# How a nanobody meets a putative signal transduction protein from E. coli

The starting design is a nanobody that rests its three binding loops and part of its framework against a putative signal transduction protein from Escherichia coli. Every structure and outcome here is predicted by a model, not measured in an experiment.

Target sequence, possibly one domain of the protein: MNSCDFRVFLQEFGTTVHLSLPGSVSEKERLLLKLLMQGMSVTEISQYRNRSAKTISHQKKQLFEKLGIQSDITFWRDIFFQYNPEIISATGSNSP

Starting nanobody: QVQLVESGGGSVQAGGSLRLSCAASGKISEIIIVGWFRQAPGKEREGVAALNVRTGSTYYADSVKGRFTVSLDNAKNTVYLQMNSLKPEDTALYYCAALVSDPSGGDKGSPKTYWGQGTQVTVSA

Backbone model:
Amino acid sequence: MNSCDFRVFLQEFGTTVHLSLPGSVSEKERLLLKLLMQGMSVTEISQYRNRSAKTISHQKKQLFEKLGIQSDITFWRDIFFQYNPEIISATGSNSP
Amino acid sequence: QVQLVESGGGSVQAGGSLRLSCAASGKISEIIIVGWFRQAPGKEREGVAALNVRTGSTYYADSVKGRFTVSLDNAKNTVYLQMNSLKPEDTALYYCAALVSDPSGGDKGSPKTYWGQGTQVTVSA
Repeated sequence: MNSCDFRVFLQEFGTTVHLSLPGSVSEKERLLLKLLMQGMSVTEISQYRNRSAKTISHQKKQLFEKLGIQSDITFWRDIFFQYNPEIISATGSNSP
Repeated sequence: QVQLVESGGGSVQAGGSLRLSCAASGKISEIIIVGWFRQAPGKEREGVAALNVRTGSTYYADSVKGRFTVSLDNAKNTVYLQMNSLKPEDTALYYCAALVSDPSGGDKGSPKTYWGQGTQVTVSA
């Protein structure tokens, strides 16, 4: 099975992480994952992509199934456990 | 919520060693990454090292690779930064930070970063 490189900036930590995702994860699904990891809600993603919230929710369910993510609550734990994100840069965050 | 307490800072001569500690308390089962950051006077804060607490995977900035080692003691809920072959350029205020997967950590369900207060490291020529 092929994999694909995926990079996302985690604003809360001020870091960029890299994941190797299953090759079955499409370009549209990688965009959805990025937006979710950046903290966007289904509603915000719906507006950003000009798609119905129902469509985004369906795509999210399919993405979770492909990645083995059980729920919104376990989203971050499941990603970090299964894909071992590598930190590839860090600028630090001054959080009050 | 998570509290972080750094210790182990101080003054050493170039070539010396220090070990920083970052003791974590609170909802520590939800921590996914612990990182060390530093800020020297007149410079932006930069990431130094990080550890994925679930897998043990580590990250190091290029400027510290081979000299610094991050490690975890699960029994003490403490993350260490072993700093060897210290240089004057390593002089900075060092911060521990934890990225926590806590569903109550924000409106978005996003992870939240908790920061310690910092510990000073000074390396004299």

Residues are numbered sequentially along each chain, not by an antibody scheme. The target's Phe13 sits among the binder's Ile33, Phe37, Ala97, Leu99 and Thr113. The binder's CDR1 loop covers target Phe80, CDR2 lies along target Asn84 and Ile87, and CDR3 reaches target Trp76. Each variant is made from the running best, which at first is this design.

## The CDR1 and CDR2 face

The tyrosine 59 to valine variant is predicted to bind less avidly than the running best. The binder's Tyr59 lies against target Ile87 and Ile88, and valine may be too short to cover these hydrophobic residues. The model cannot place this variant reliably, so that remains an inference.

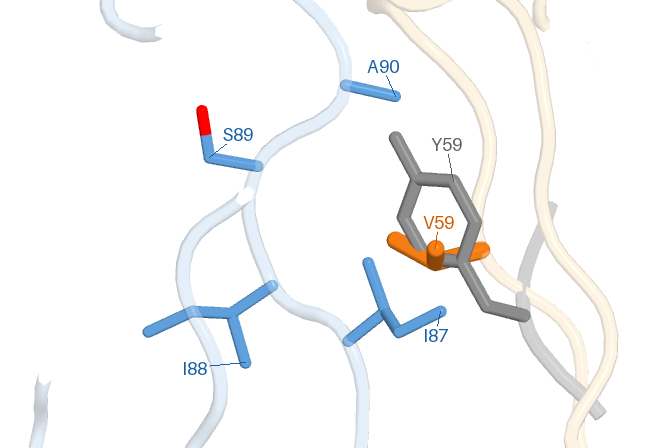
Tyrosine 59 to valine near target Ile87 and Ile88, with the old side chain gray, the new one orange and target residues blue. Here and below, any dashes link polar atoms that lie close in one sampled model; the text counts only contacts that most of the models share.

As a result of changing isoleucine 33 to arginine and arginine 54 to alanine, predicted affinity is lost. The binder's Ile33 touches target Phe13, Phe80 and Ile87, while its Arg54 sits near the like charge of target Arg77. Burying a new charge in that oily patch could outweigh any relief from repulsion, but there is no dependable structure, and the two effects cannot be separated.

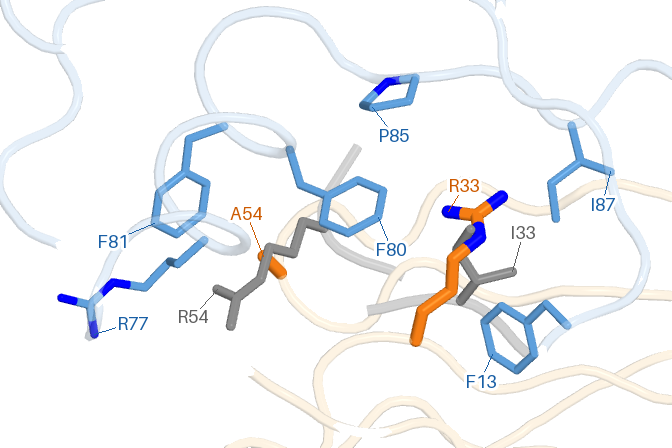
Isoleucine 33 to arginine and arginine 54 to alanine, with target Phe13, Arg77, Phe80 and Ile87.

## CDR3, from its base to the target's helices

The form with leucine 99 to isoleucine and serine 110 to lysine is computed to perform worse than the running best. The binder's Leu99 rests on target Phe13, while its Ser110 only grazes target Gly39 and Trp76. Isoleucine branches closer to the backbone and may fit the Phe13 ring poorly, though the modelled complex is too uncertain to show this.

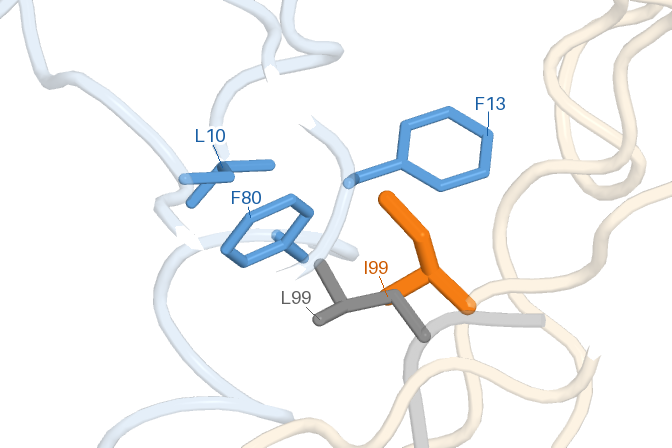
Leucine 99 to isoleucine, with target Leu10, Phe13 and Phe80.

The alanine 98 to serine variant is expected to bind about as well as the running best. Either residue makes only glancing contact with target Phe13, so the added hydroxyl seems to have little to do. Alanine stays.

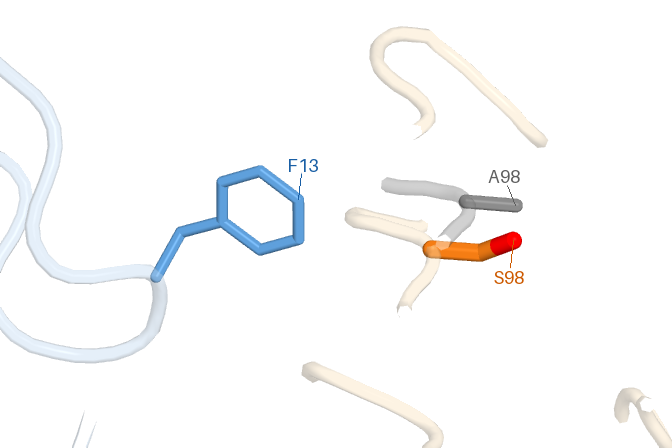
Alanine 98 to serine beside target Phe13.

Changing lysine 108 to proline brings a large gain in predicted affinity, and this variant becomes the running best. Lysine only brushes target Gly39, whereas proline nestles against target Leu36, Asp72 and Phe75. Its compact, nonpolar ring plausibly suits this largely hydrophobic spot and may also stiffen the loop. CDR2 gains contacts too, with binder Arg54, Thr55 and Tyr59 meeting target Phe80, Phe81 and Ala90, respectively.

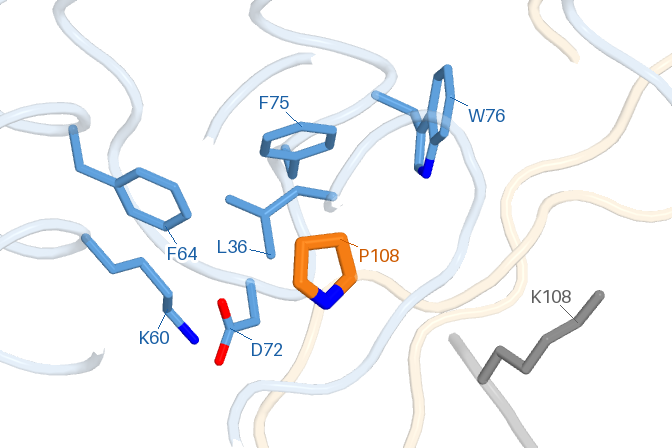
Lysine 108 to proline near target Leu36, Asp72 and Phe75, with the old binder laid onto the new pose.

## Around the target's Trp76 and Arg77

The arginine 54 to tyrosine form is predicted to outperform the running best and is carried forward. Both side chains lie against target Arg77, Phe80 and Phe81, but tyrosine offers an aromatic ring without setting one positive charge beside another. That probably explains the gain, which comes despite the loss of a salt bridge between binder Glu30 and target Arg77.

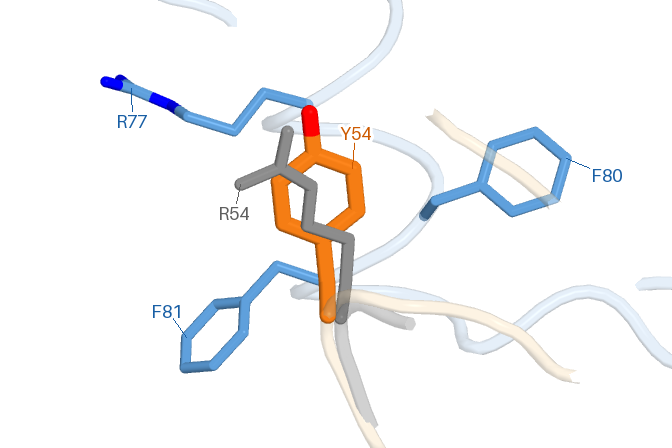
Arginine 54 to tyrosine, with target Arg77, Phe80 and Phe81.

The glycine 109 to arginine variant is expected to bind less avidly than the running best. Glycine skims target Leu36, Gly39 and Trp76, while arginine hydrogen-bonds to Trp76 through its backbone. Binder Asp107 and Trp115 gain contacts with target Val42 and Pro96, but binder Gly106 loses its backbone hydrogen bond to target Lys60. This mixed exchange does not clearly explain the drop; the loop may need glycine's flexibility.

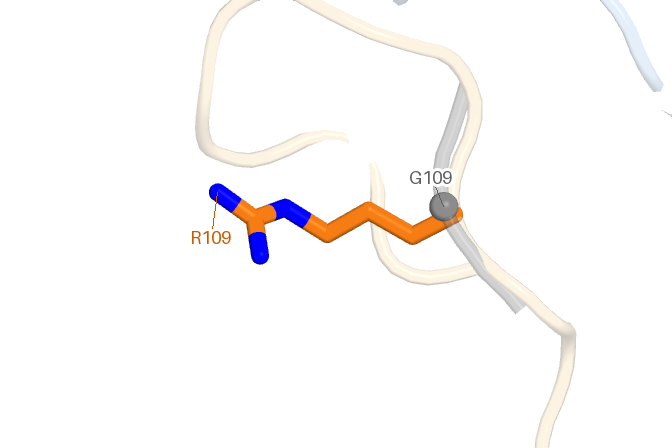
Glycine 109 to arginine, with no target residue close enough to be drawn.

With proline 103 to valine and proline 111 to tryptophan, a great deal of predicted affinity is lost. Valine keeps proline's contact with target Ile73. Tryptophan stays on target Trp76, reaches Glu12 and hydrogen-bonds to the backbone of Met37. Although neighbouring binder residues also gain contacts, hydrogen bonds disappear from binder Gly106, Asp107 and Thr113 to target Lys60, Asp72 and Glu12, respectively. Removing two prolines while adding bulk may distort the loop, but neither substitution can be blamed alone.

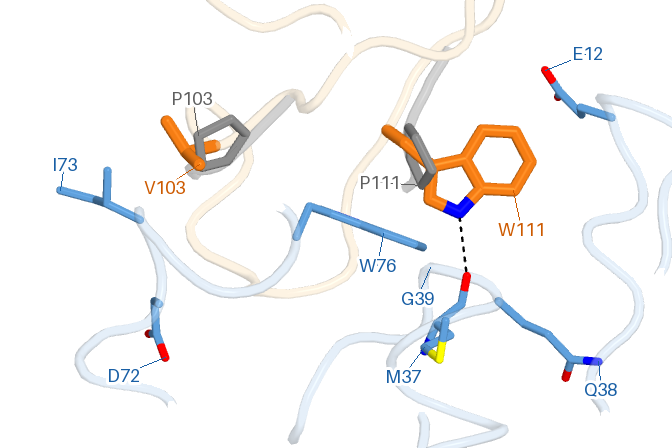
Proline 103 to valine and proline 111 to tryptophan, with target Glu12, Met37, Ile73 and Trp76.

The form with glycine 35 to glutamine and tyrosine 54 to phenylalanine performs worse than the running best in the model. Phenylalanine keeps tyrosine's contacts with target Arg77, Phe80 and Phe81. Glutamine presses on target Phe13, which glycine hardly reaches, and binder Phe37 loses touch with that ring. Binder Tyr59 also leaves target Ala90, while binder Ser57 gains a hydrogen bond to target Asn84. Crowding around Phe13 is a plausible cause, though the missing tyrosine hydroxyl could matter too.

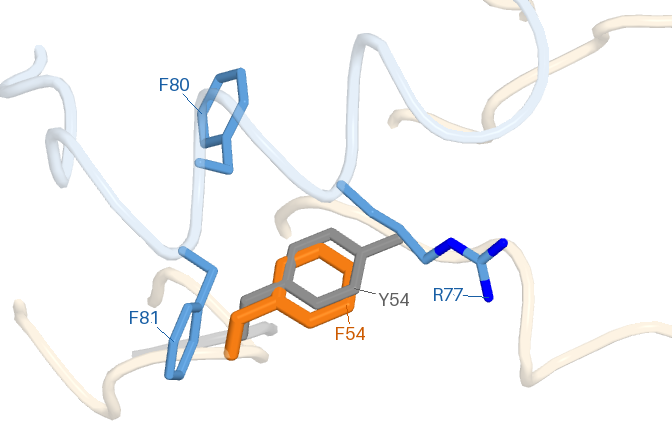
Tyrosine 54 to phenylalanine, with target Arg77, Phe80 and Phe81.

The serine 101 to tyrosine variant is predicted to bind less tightly than the running best. Both residues contact target Trp76, so the ring finds no new partner. Meanwhile, binder Pro103 comes away from target Ile73, and the backbones of binder Gly106 and Asp107 lose their hydrogen bonds to target Lys60 and Asp72. The extra bulk may be levering the loop out of place.

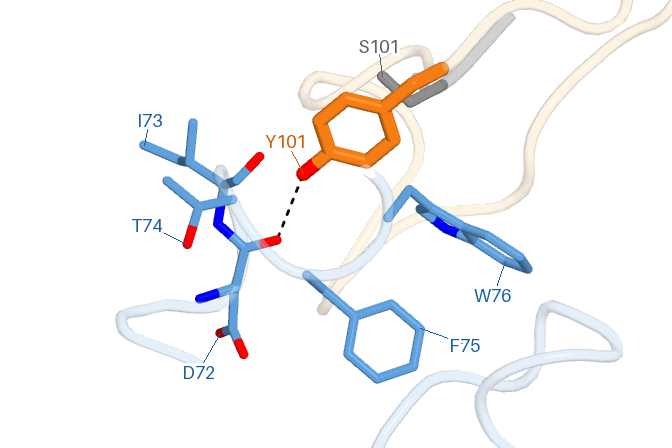
Serine 101 to tyrosine, with target Asp72, Ile73 and Trp76.

## The CDR3 stretch facing target Leu36 and Gly39

As a result of changing proline 108 to asparagine, computed affinity falls. Asparagine still touches target Asp72 and Phe75, and it adds hydrogen bonds to target Trp76 and the backbone of Leu36. However, proline's nonpolar contact with Leu36 goes, as do the bonds from binder Gly106 and Asp107 to target Lys60 and Asp72. With both lysine and asparagine trailing proline, this site appears to prefer a rigid, nonpolar residue.

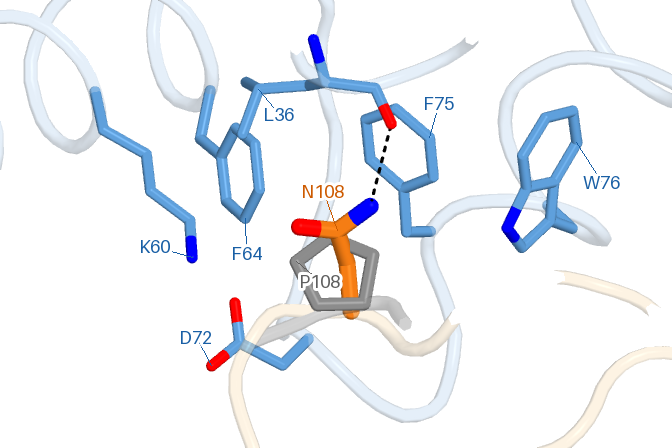
Proline 108 to asparagine, with target Leu36, Asp72, Phe75 and Trp76.

The form with serine 110 to lysine and proline 111 to asparagine is predicted to perform better than the running best, and both substitutions are kept. Lysine, like serine, scarcely meets the target. Asparagine retains proline's contact with target Trp76 and adds one with Glu12.

The loop also resettles. Binder Gly106 trades its bond to target Lys60 for a backbone pairing with target Val42, and binder Pro108 reaches target Phe64. Binder Asp107 gives up its bond to target Asp72 and now sits near the like charge of target Glu44. Replacing proline may allow this shift, but the credit belongs to the pair. Evidently the bonds to Lys60 and Asp72 are dispensable, so their loss alone is a weak explanation for the earlier setbacks.

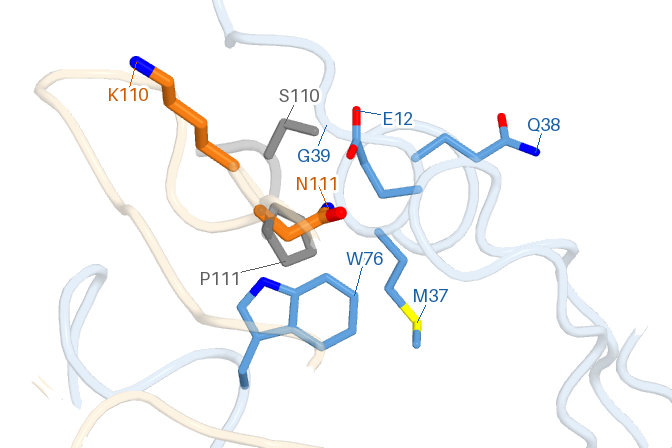
Serine 110 to lysine and proline 111 to asparagine, with target Glu12, Gly39 and Trp76.

The glycine 109 to leucine variant is expected to bind less avidly than the running best. By now glycine has its own backbone hydrogen bond to target Trp76. Leucine keeps it and adds contact with target Asp72 and Phe75, while binder Pro108 and Lys110 pick up target Ile73 and Gly39. In exchange, binder Gly106 and Asp107 let go of target Val42 and Ser41. Since arginine also fares worse here, a large side chain seems to cost the rest of the loop more than it adds.

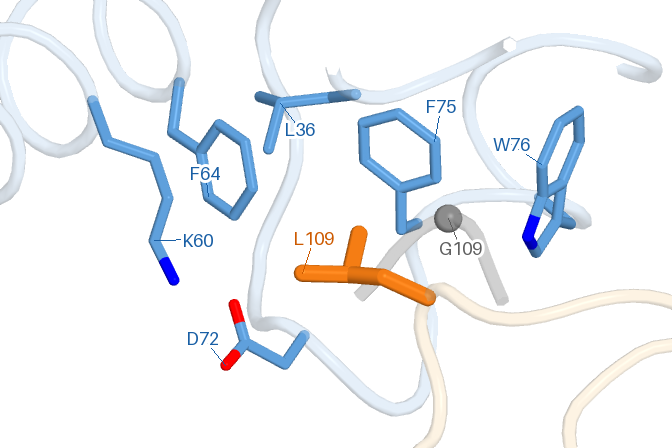
Glycine 109 to leucine, with target Asp72, Phe75 and Trp76.

## Polar side chains around the interface

With threonine 113 to serine, predicted affinity is neither gained nor lost, and threonine stays. Serine preserves the hydrogen bonding to target Glu12 and extends it, but loses threonine's contact with target Phe13. The polar gain and the nonpolar loss may cancel.

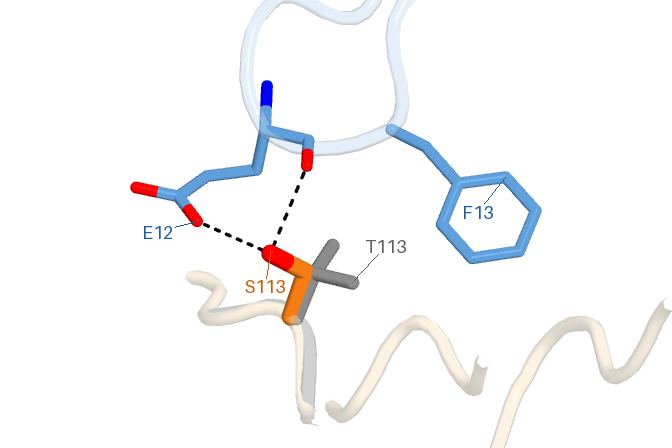
Threonine 113 to serine, with target Glu12 and Phe13.

The form with glycine 106 to glutamate and aspartate 107 to asparagine is computed to perform on a par with the running best and is not kept. Glutamate maintains the backbone pairing with target Val42 and also leans against that residue. Asparagine stays on target Ser41, removes the like charge near Glu44 and hydrogen-bonds to the backbone of Gly39. These contacts look favorable and do not explain the lack of a gain.

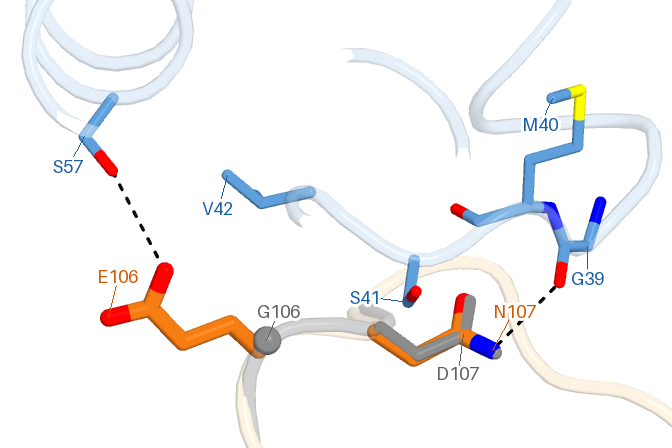
Glycine 106 to glutamate and aspartate 107 to asparagine, with target Gly39, Ser41 and Val42.

The variant with aspartate 107 to asparagine alone is predicted to bind about as well as the running best, so aspartate remains. Asparagine makes the same contacts with target Gly39 and Ser41, and binder Arg45 gains a hydrogen bond to the backbone of target Ser95. The repulsion from target Glu44 apparently costs little, perhaps because water screens it.

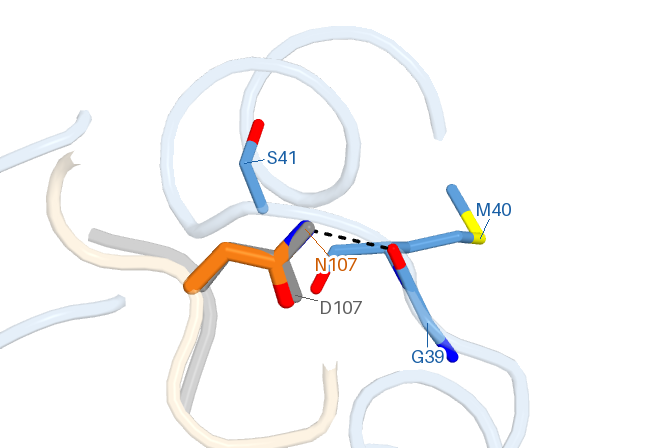
Aspartate 107 to asparagine, with target Gly39, Met40 and Ser41.

Changing tyrosine 59 to phenylalanine leaves predicted affinity about the same, and tyrosine is retained. Both rings lie against target Ile87 and Ala90. Set beside the poorer result for valine in the starting design, this suggests that the ring matters more than its hydroxyl.

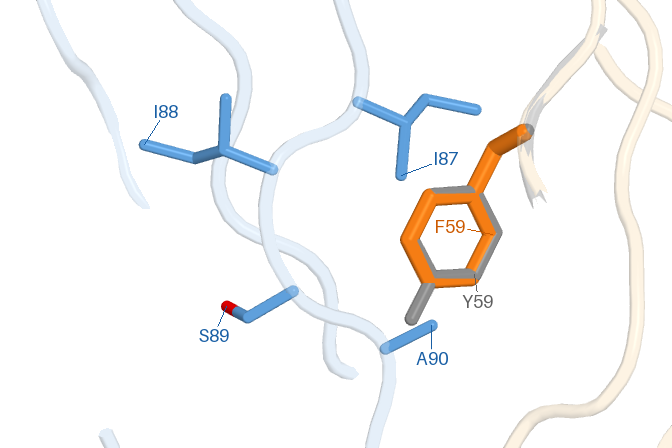
Tyrosine 59 to phenylalanine, with target Ile87 and Ala90.

## The interface as a whole

The best design overall carries arginine 54 to tyrosine, lysine 108 to proline, serine 110 to lysine and proline 111 to asparagine. It is predicted to bind far better than the starting design, and its interface is modelled with confidence.

Final nanobody: QVQLVESGGGSVQAGGSLRLSCAASGKISEIIIVGWFRQAPGKEREGVAALNVYTGSTYYADSVKGRFTVSLDNAKNTVYLQMNSLKPEDTALYYCAALVSDPSGGDPGKNKTYWGQGTQVTVSA

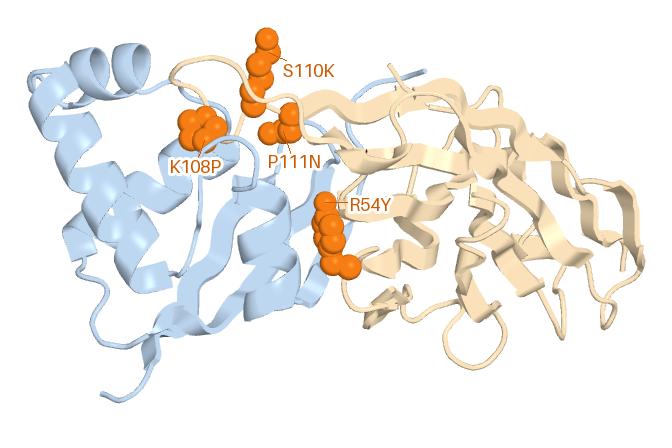
The whole final complex, with the target pale blue, the binder pale orange and the side chains that differ from the start as orange spheres.

The predictions favor a binder that covers this target's hydrophobic patches with closely fitting side chains. The clearest case is proline at binder position 108, against target Leu36, Phe64 and Phe75. An uncharged aromatic residue, tyrosine, suits position 54 beside target Arg77, Phe80 and Phe81, and either tyrosine or phenylalanine suits position 59 over target Ile87. The binder's hydrophobic Ile33, Phe37 and Leu99 appear best left in place around target Phe13.

Within CDR3, the predictions favor a small residue at 101, glycine at 109, and lysine paired with asparagine at 110 and 111. Threonine or serine at 113 can hydrogen-bond to target Glu12, and positions 98, 106 and 107 tolerate the polar substitutions tried. The results argue against putting charge in the hydrophobic patches or a positive residue beside target Arg77, crowding target Phe13, and adding bulk at binder positions 101, 109 and possibly 111. A new contact at one position may help little if it unseats the rest of the loop.